Client: The target is protein GrpE from an uncultured bacterium: MTTKDENQIENKNEDTNDFESLENEINELKNKEQEEIEWDFTKAVSELNLLKDSLARAQADYQNLLRRVERDKLDMWIYITSNVVLKILPFVDNLERLISVTPEDLQCGSLFEWIKSTYSGIIKTLESMWIKSYDSIWQEVDANLHEVMSQLPWKQWVIIQEFEKWYKLQDKIIRHAKVIVGNWEE

The starting nanobody, numbered sequentially, is: QVQLQQSGGGLVQAGGSLRLSCAASGRTLYRYRTGWFRQAPGKEREFVGGINWISDTTTYADSVRGRFTISRDDAKATVYLQMNSLKPEDTAVYYCATEIMYLRGGIYGPETIWGQGTQVTVSS

Structure prediction before any mutation:
């Protein structure tokens, strides 16, 4: 690539023609200089547009990252909360069982009412943490909620005993229920 | 020994309401869960809804959700089924059942005690 186009000068040996030749050379140099300025401006505008596009992409990537961080925070909270609650649920089960087997003579006292109130408080605290459970007894088995341990004579697929209740954090199953279902023999 | 006495059935027009009662005699009603069932002529008995006496939570079959409500009165050892917006297809004999925890061989196990049934008829 030649580095200096303005260095081309016509023949200087003829005085009359030399004047016209210089005028033509000056005009060519002016045209080349103007073309370089227009090229530099076009290049600068192109680079400006490329930087604008890069900035827009970086801004979009940043917004996408922020959305991922929020989702990951929720997923982590669900994971940690589910694991902690899963370890506590056997004690909640035992408290419910204790209440269910309390002799009637003991059910009239303030101690029994405080135990029931404590259990109810635990359940309400779990509900405030978006953790829910319902009894499965006498309902049809649902593979998403229930783990069938064995079968007894009764209407098929109907839950006749429940040893552990299912628990859910929002829409995620923390623990499946452990149940006994009826088989088809009445 | 526990017995369940049902009351409150009868004939009602479609869109009407009834309240069924299931009263326990004896000392065991507080122990676990009470359920309502129904059996229409020629059909199998089906679960309608239930209440857990310990957690005070209720569960309903899809066919009655939003129309039927289960409540209790601890002083009377009674569970109620409030049936609203009744339809002819709700016509059935309604049963209550209560889980009783009995000690068998050193292990507590559930046993179900049934009420005698009450007729509910919904006319068009």
């Amino acid at each position: 690539m030649t580095t200096k186009d303005e260095n081309q000068i016509e023949n200087k040996n003829e005085d009359t023609n030399d004047f016209e030749s210089l005028e033509n050379e000056i005009n060519e140099l002016k045209n080349k200089e103007q073309e370089e300025i227009e090229w530099d401006f076009t290049k600068a505008v192109s680079e400006l547009n490329l930087l604008k596009d890069s900035l827009a992409r970086a801004q979009a990537d940043y917004q996408n990252l922020l959305r991922r961080v929020e989702r990951d925070k929720l997923d982590m909270w669900i994971y940690i909360t589910s694991n902690v609650v899963l370890k506590i649920l056997p004690f909640v089960d035992n408290l419910e069982r204790l209440i269910s087997v309390t002799p009637e003579d003991l059910q009239c006292g303030s101690l029994f009412e405080w135990i029931k109130s404590t259990y109810s408080g635990i359940i309400k605290t779990l509900e405030s943490m978006w953790i829910k459970s319902y009894d499965s007894i006498w309902q049809e088995v649902d593979a998403n909620l229930h783990e069938v341990m064995s079968q007894l004579p009764w209407k098929q697929w109907v839950i006749i005993q429940e040893f552990e209740k299912w628990y859910k954090l929002q829409d995620k199953i923390i623990r499946h229920a452990k149940v006994i279902v009826g088989n088809w023999e009445e | 020994q526990v017995q369940l006495q049902q009351s409150g059935g009868g004939l009602v027009q479609a869109g009407g309401s009834l309240r069924l009662s299931c009263a326990a005699s004896g000392r065991t009603l507080y122990r676990y869960r009470t359920g309502w069932f129904r059996q229409a002529p020629g059909k199998e008995r089906e679960f309608v809804g239930g209440i857990n006496w310990i957690s005070d939570t209720t569960t309903y079959a899809d066919s009655v959700r939003g129309r039927f409500t289960i409540s209790r009165d601890d002083a009377k050892a009674t569970v109620y089924l409030q049936m609203n917006s009744l339809k002819p297809e709700d016509t059935a004999v309604y049963y209550c059942a209560t889980e009783i925890m009995y000690l068998r061989g050193g292990i507590y196990g559930p046993e179900t005690i049934w009420g005698q049934g009450t007729q509910v008829t919904v006319s068009s």

Consultant: Every structure and binding effect here comes from prediction rather than laboratory measurement.

Client: Do R33F, I54V and E99N together strengthen or weaken the complex?

Consultant: They weaken it, the predictions say. The binder's Arg33, in CDR1, forms salt bridges with target Asp135 and Glu162. Its Ile54, in CDR2, rests against target Glu96, Ile99, Ser100 and Tyr119, and its Glu99, in CDR3, against target Trp138. The mutant has no reliable pose, and no single mutation can be blamed.

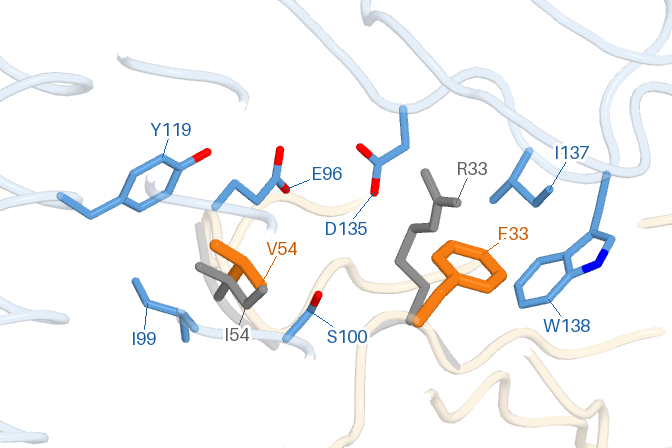
R33F and I54V overlaid on the earlier pose near Asp135, Trp138 and Tyr119, with old side chains gray, new ones orange and target residues blue. Dashes in these pictures mark polar contacts in a single prediction; the description keeps to bonds found in a majority of the models.

Client: How would you characterise E99D?

Consultant: Unfavourable: predicted binding suffers, and the placement becomes uncertain. Aspartate keeps the charge but is one carbon shorter, so it may not reach target Trp138.

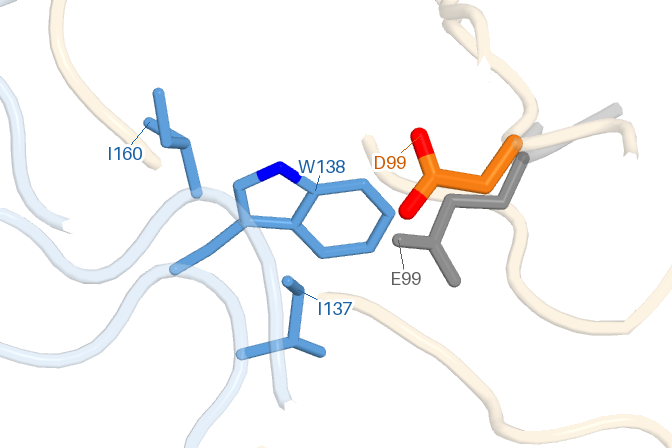
E99D beside target Ile137, Trp138 and Ile160.

Client: Which way does affinity move with R27H, G35D and Y108D?

Consultant: Downward, as modelled, with no dependable pose. In CDR1, Arg27 only grazes target Glu104 and Asp105, and Gly35 grazes Trp138, while CDR3's Tyr108 leans on target Val101. Either new aspartate could put charge against a nonpolar surface.

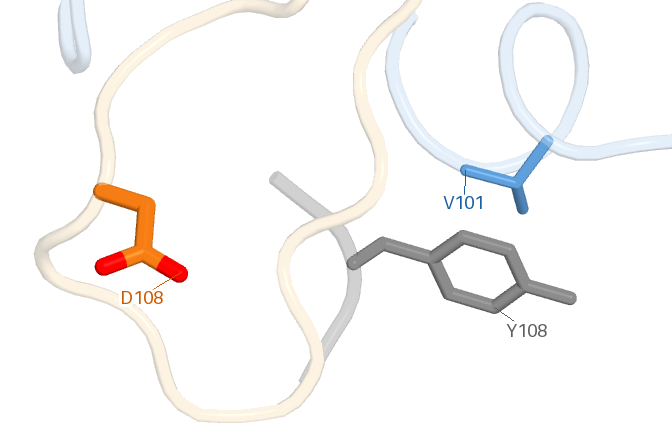
Y108D overlaid on the earlier pose by target Val101.

Client: Would R31L, R33Y and I54V raise or lower binding?

Consultant: The prediction is lower. CDR1's Arg31 has no lasting contact to lose, tyrosine cannot form Arg33's salt bridges, and valine trims Ile54. Without a trustworthy pose, their effects stay entangled.

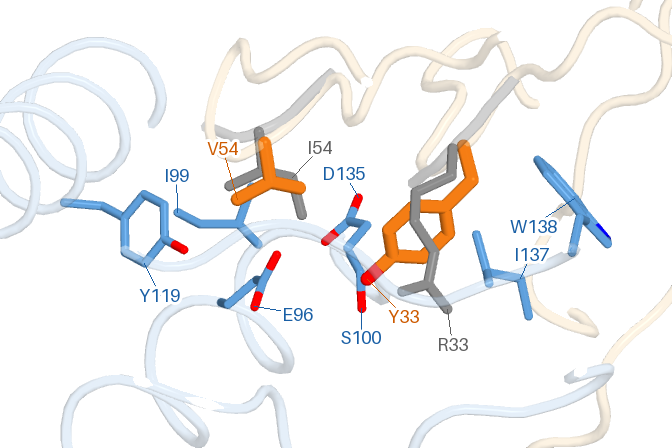
R33Y and I54V overlaid on the earlier pose near target Glu96, Tyr119, Asp135 and Trp138.

Client: Does binding improve with R27H, R31K and Y32I?

Consultant: No, predicted binding declines, and no clear pose emerges. Of these CDR1 residues, only Tyr32 sits firmly on the target, at helical Glu96 and Ser100, so losing its ring is a plausible cause.

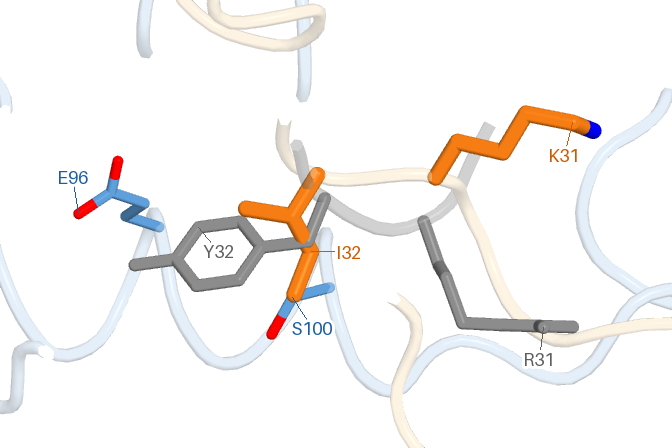
Y32I and R31K with target Glu96 and Ser100.

Client: Does R33F alone make the binder stickier?

Consultant: No, it is predicted to be less sticky, with an uncertain pose. Arg33 lies along the target's Asp135, Ile137 and Trp138 loop. Phenylalanine removes its salt bridges and offers no polar group to that partly acidic patch, apparently without compensation.

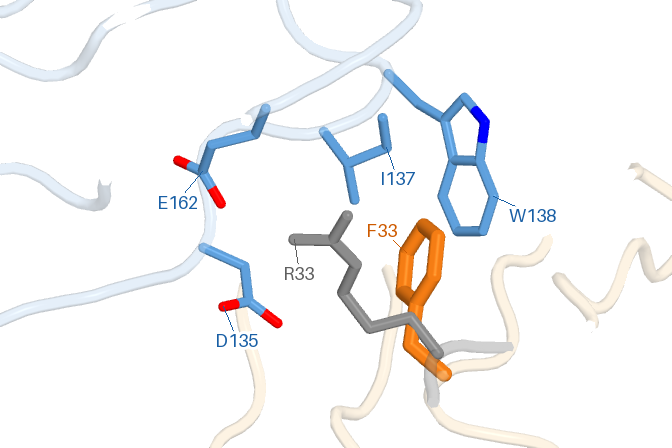
R33F overlaid on the earlier pose by target Asp135, Ile137, Trp138 and Glu162.

Client: Do T57R and T112D strengthen or weaken the complex?

Consultant: They strengthen the modelled complex and enter the working design. CDR2's Thr57 has no steady partner, whereas the longer, positive arginine forms a salt bridge with target Glu127. CDR3's Asp112 only brushes target Trp138, as threonine does. The bridge probably explains the gain, though neither mutation is isolated. Meanwhile, binder Thr28 loses a backbone hydrogen bond to target Glu104, and Arg33 sits near the like-charged target Lys165.

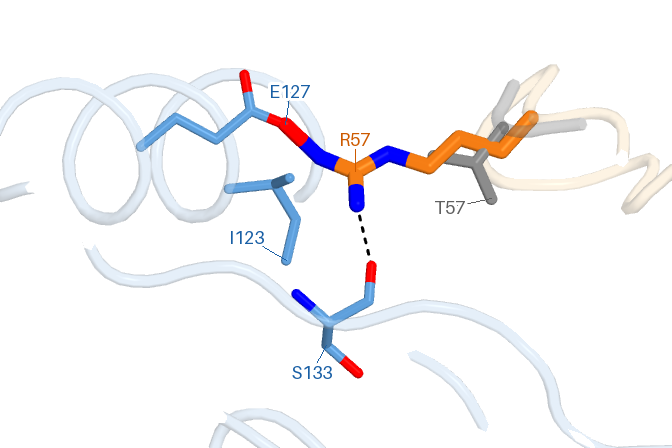
T57R with target Ile123, Glu127 and Ser133.

Client: What is the effect of I54T with M101S?

Consultant: Very unfavourable: predicted binding drops sharply, leaving no credible pose. Ile54 covers target Ile99 and Tyr119, and CDR3's Met101 covers target Ser100 and Val101. Smaller, polar replacements may leave those surfaces poorly packed.

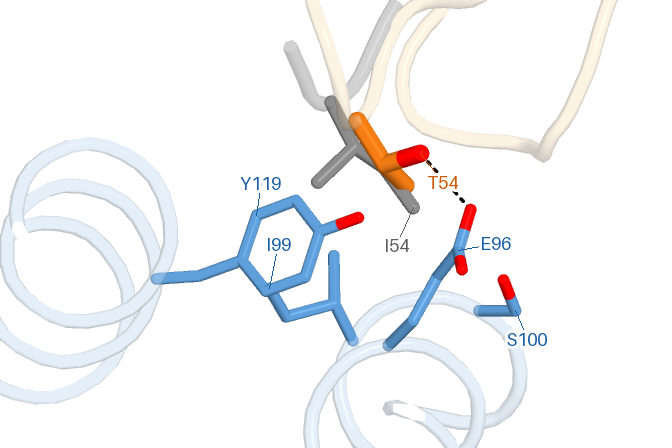
I54T among target Glu96, Ile99, Ser100 and Tyr119.

Client: Where does affinity go with N52H?

Consultant: Steeply downward in the prediction. CDR2's Asn52 hydrogen-bonds to both target Glu96 and Asp135, linking helix and loop. The mutant has no settled pose, perhaps because a bulkier ring cannot match that geometry.

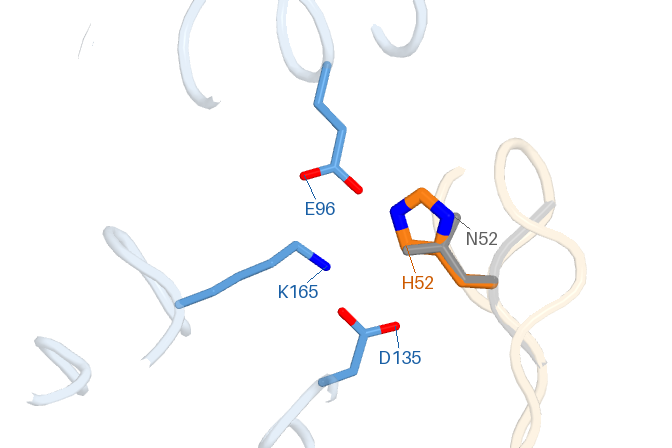
N52H overlaid on the earlier pose by target Glu96, Asp135 and Lys165.

Client: Should G35P and I54F raise or lower binding?

Consultant: Lower it greatly, according to the model, which cannot place the binder reliably. Proline could distort the backbone next to target Trp138, and phenylalanine could overfill Ile54's spot beside target Tyr119.

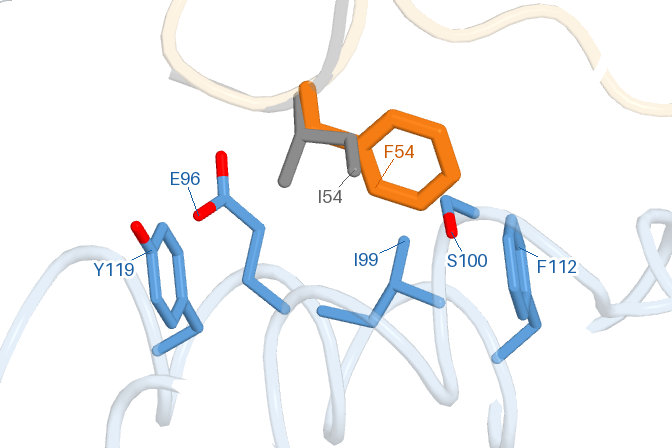
I54F overlaid on the earlier pose near target Ile99, Phe112 and Tyr119.

Client: Do Y30F, R33K and M101L improve on the working design?

Consultant: No, computed binding falls a long way, and the pose is unresolved. CDR1's Tyr30 nestles against target Ile99, Ser100, Gln107 and Phe112. The mutations look conservative, but they remove its hydroxyl, shorten the reach toward target Asp135 and Glu162, and add a branch beside target Ser100. Any of these could matter.

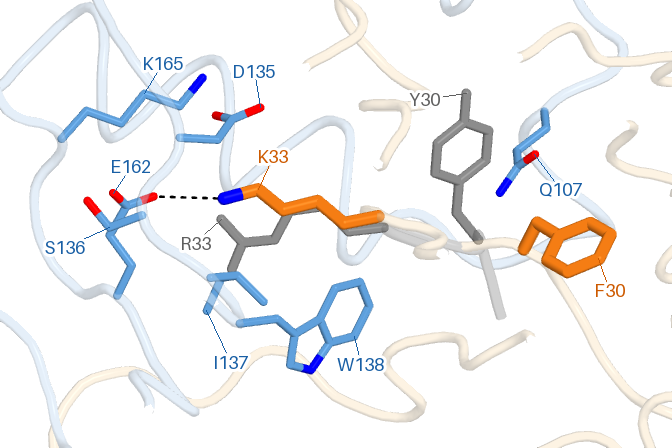
R33K and Y30F with target Gln107, Asp135, Trp138 and Glu162.

Client: Is the binder stickier with T59L?

Consultant: No, less sticky by prediction, with no firm pose. CDR2's Thr59 just skims target Asp135 and Gln139. Leucine may suit these polar neighbours poorly, but such faint contacts explain little.

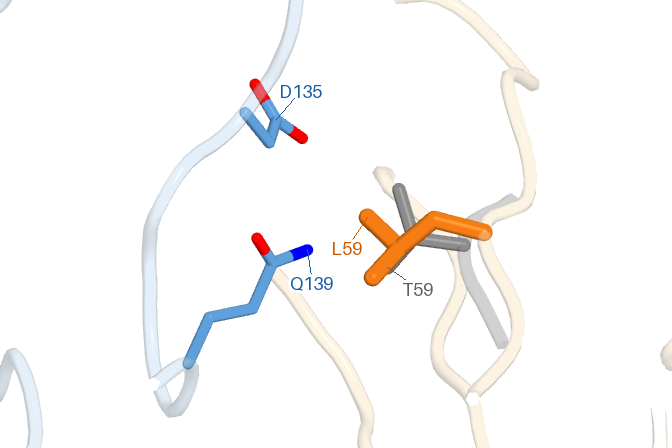
T59L beside target Asp135 and Gln139.

Client: Does I54V alone strengthen or weaken the complex?

Consultant: Neither, in the prediction, so Ile54 stays. Valine touches the same target residues, Glu96, Ile99, Ser100 and Tyr119, suggesting that a slightly smaller nonpolar branch suffices. Elsewhere, binder Thr28 regains its hydrogen bond and Arg33 no longer crowds target Lys165, but framework Trp114 loses contact with target Trp154.

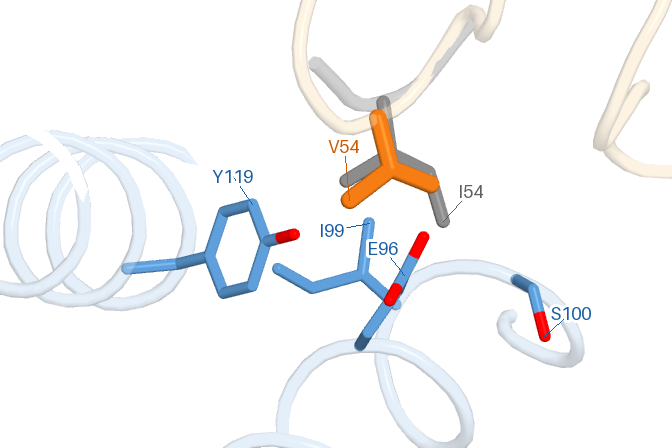
I54V among target Glu96, Ile99, Ser100 and Tyr119.

Client: How would you describe the effect of L29S?

Consultant: Highly favourable: predicted binding improves greatly, and Ser29 joins the working design. CDR1's Leu29 hardly reaches target Pro103 and Gln107, whereas serine tucks against Val101. Binder Tyr30 gains a backbone-to-backbone hydrogen bond with target Thr102, and binder Tyr108 a hydrogen bond to target Ser100. The smaller residue probably lets the loop settle closer.

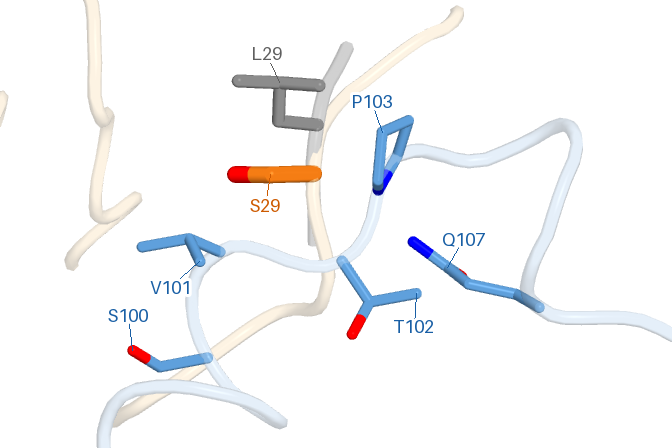
L29S near target Val101, Thr102, Pro103 and Gln107.

Client: Which direction does affinity take with Y30N, S55N and P110L?

Consultant: Far downward, as computed, with no convincing pose. Asparagine gives up Tyr30's broad ring, whose contacts now include packing and a hydrogen bond with target Lys116. CDR2's Ser55 only grazes target Tyr119, while CDR3's Pro110 rests on target Gln161. Tyr30 has most to lose, but the others may contribute.

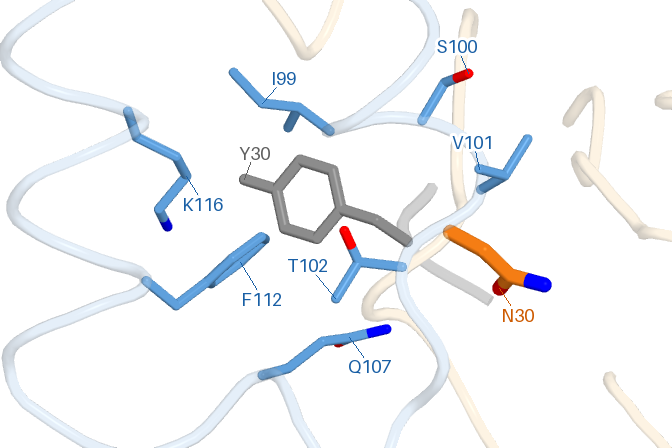
Y30N overlaid on the earlier pose near target Ile99, Thr102, Phe112 and Lys116.

Client: Would you expect Y30M, Y32D and L103M to raise or lower binding?

Consultant: Lower it, by a wide predicted margin, and the pose is doubtful. Both CDR1 rings disappear, and CDR3's Leu103, which touches target Val101, becomes more flexible. Tyr32 hydrogen-bonds to target Glu96, which an aspartate might instead repel.

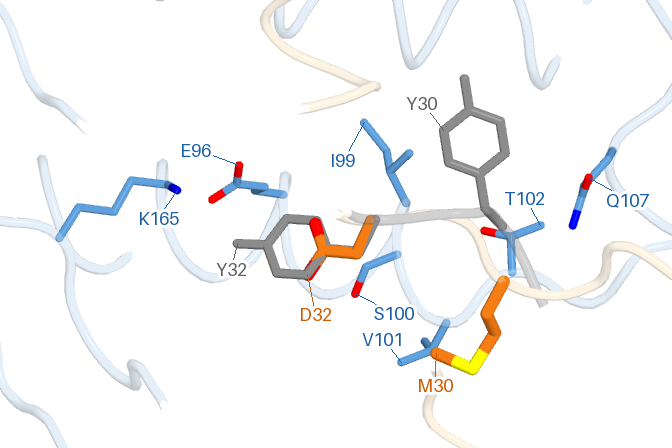
Y30M and Y32D overlaid on the earlier pose near target Glu96, Ile99 and Ser100.

Client: Does binding improve with R33Y, E99Q and M101H?

Consultant: Yes, predicted binding improves, and all three are kept. Tyr33 preserves the packing on target Asp135, Ile137 and Trp138, shedding both the salt bridges and the like-charge encounter with Lys165. Gln99 keeps glutamate's length, contacts target Ile137 as well as Trp138, and hydrogen-bonds to the Ile160 backbone. His101 adds a hydrogen bond to target Ser100.

Binder Tyr32 also gains contact with Ile137, and Ala97 and Asp112 with Trp138, although the contacts gained with L29S disappear. R33Y appeared in an earlier losing candidate, so context seems to matter; removing the opposite charges at binder positions 33 and 99 together may help.

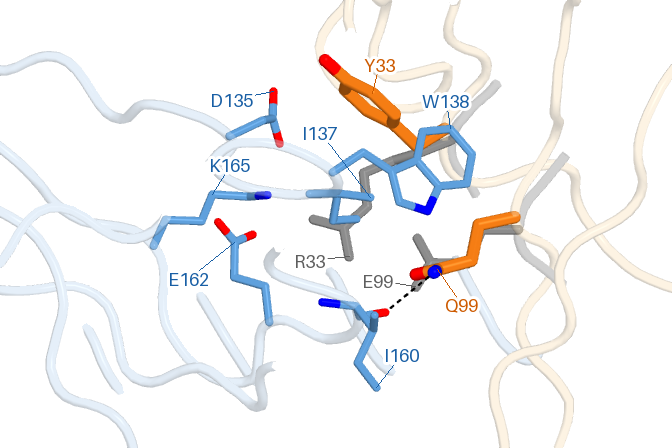
R33Y and E99Q near target Asp135, Ile137, Trp138, Ile160 and Lys165.

Client: Which design is best overall, and what does this target want?

Consultant: The best carries L29S, R33Y, T57R, E99Q, M101H and T112D, and is predicted to bind far better than the start: QVQLQQSGGGLVQAGGSLRLSCAASGRTSYRYYTGWFRQAPGKEREFVGGINWISDRTTYADSVRGRFTISRDDAKATVYLQMNSLKPEDTAVYYCATQIHYLRGGIYGPEDIWGQGTQVTVSS

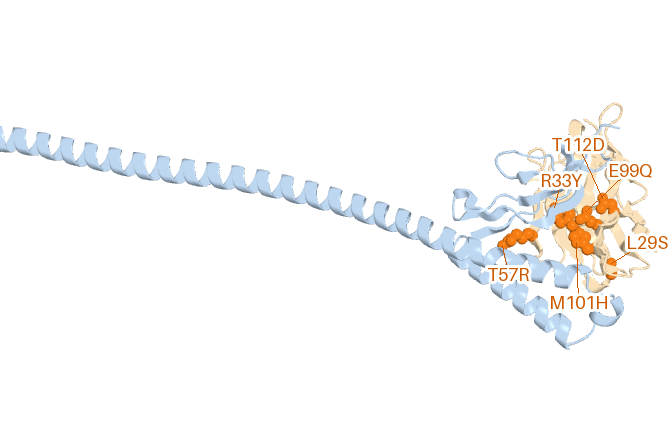
The final complex, with the target pale blue, the binder pale orange and side chains that differ from the start as orange spheres.

The predictions favor covering two target patches. Around helical Glu96 to Val101, they favor binder tyrosines at 30, 32 and 108, a modest branched hydrophobe at 54 and a small serine at 29. Around the Trp138 loop, they favor the framework rings Phe37 and Phe47, plus Tyr33 and Gln99, introduced together with His101 at target Ser100. Binder Asn52 links the patches, while Arg57 and Glu44 pair with target Glu127 and Lys155.

They argue against histidine at binder position 52, a shorter side chain at 99, leucine at 59 and phenylalanine alone at 33. Replacing those three tyrosines or Gly35, or making 54 polar or bulky, also looks risky, though that evidence comes only from combined mutations.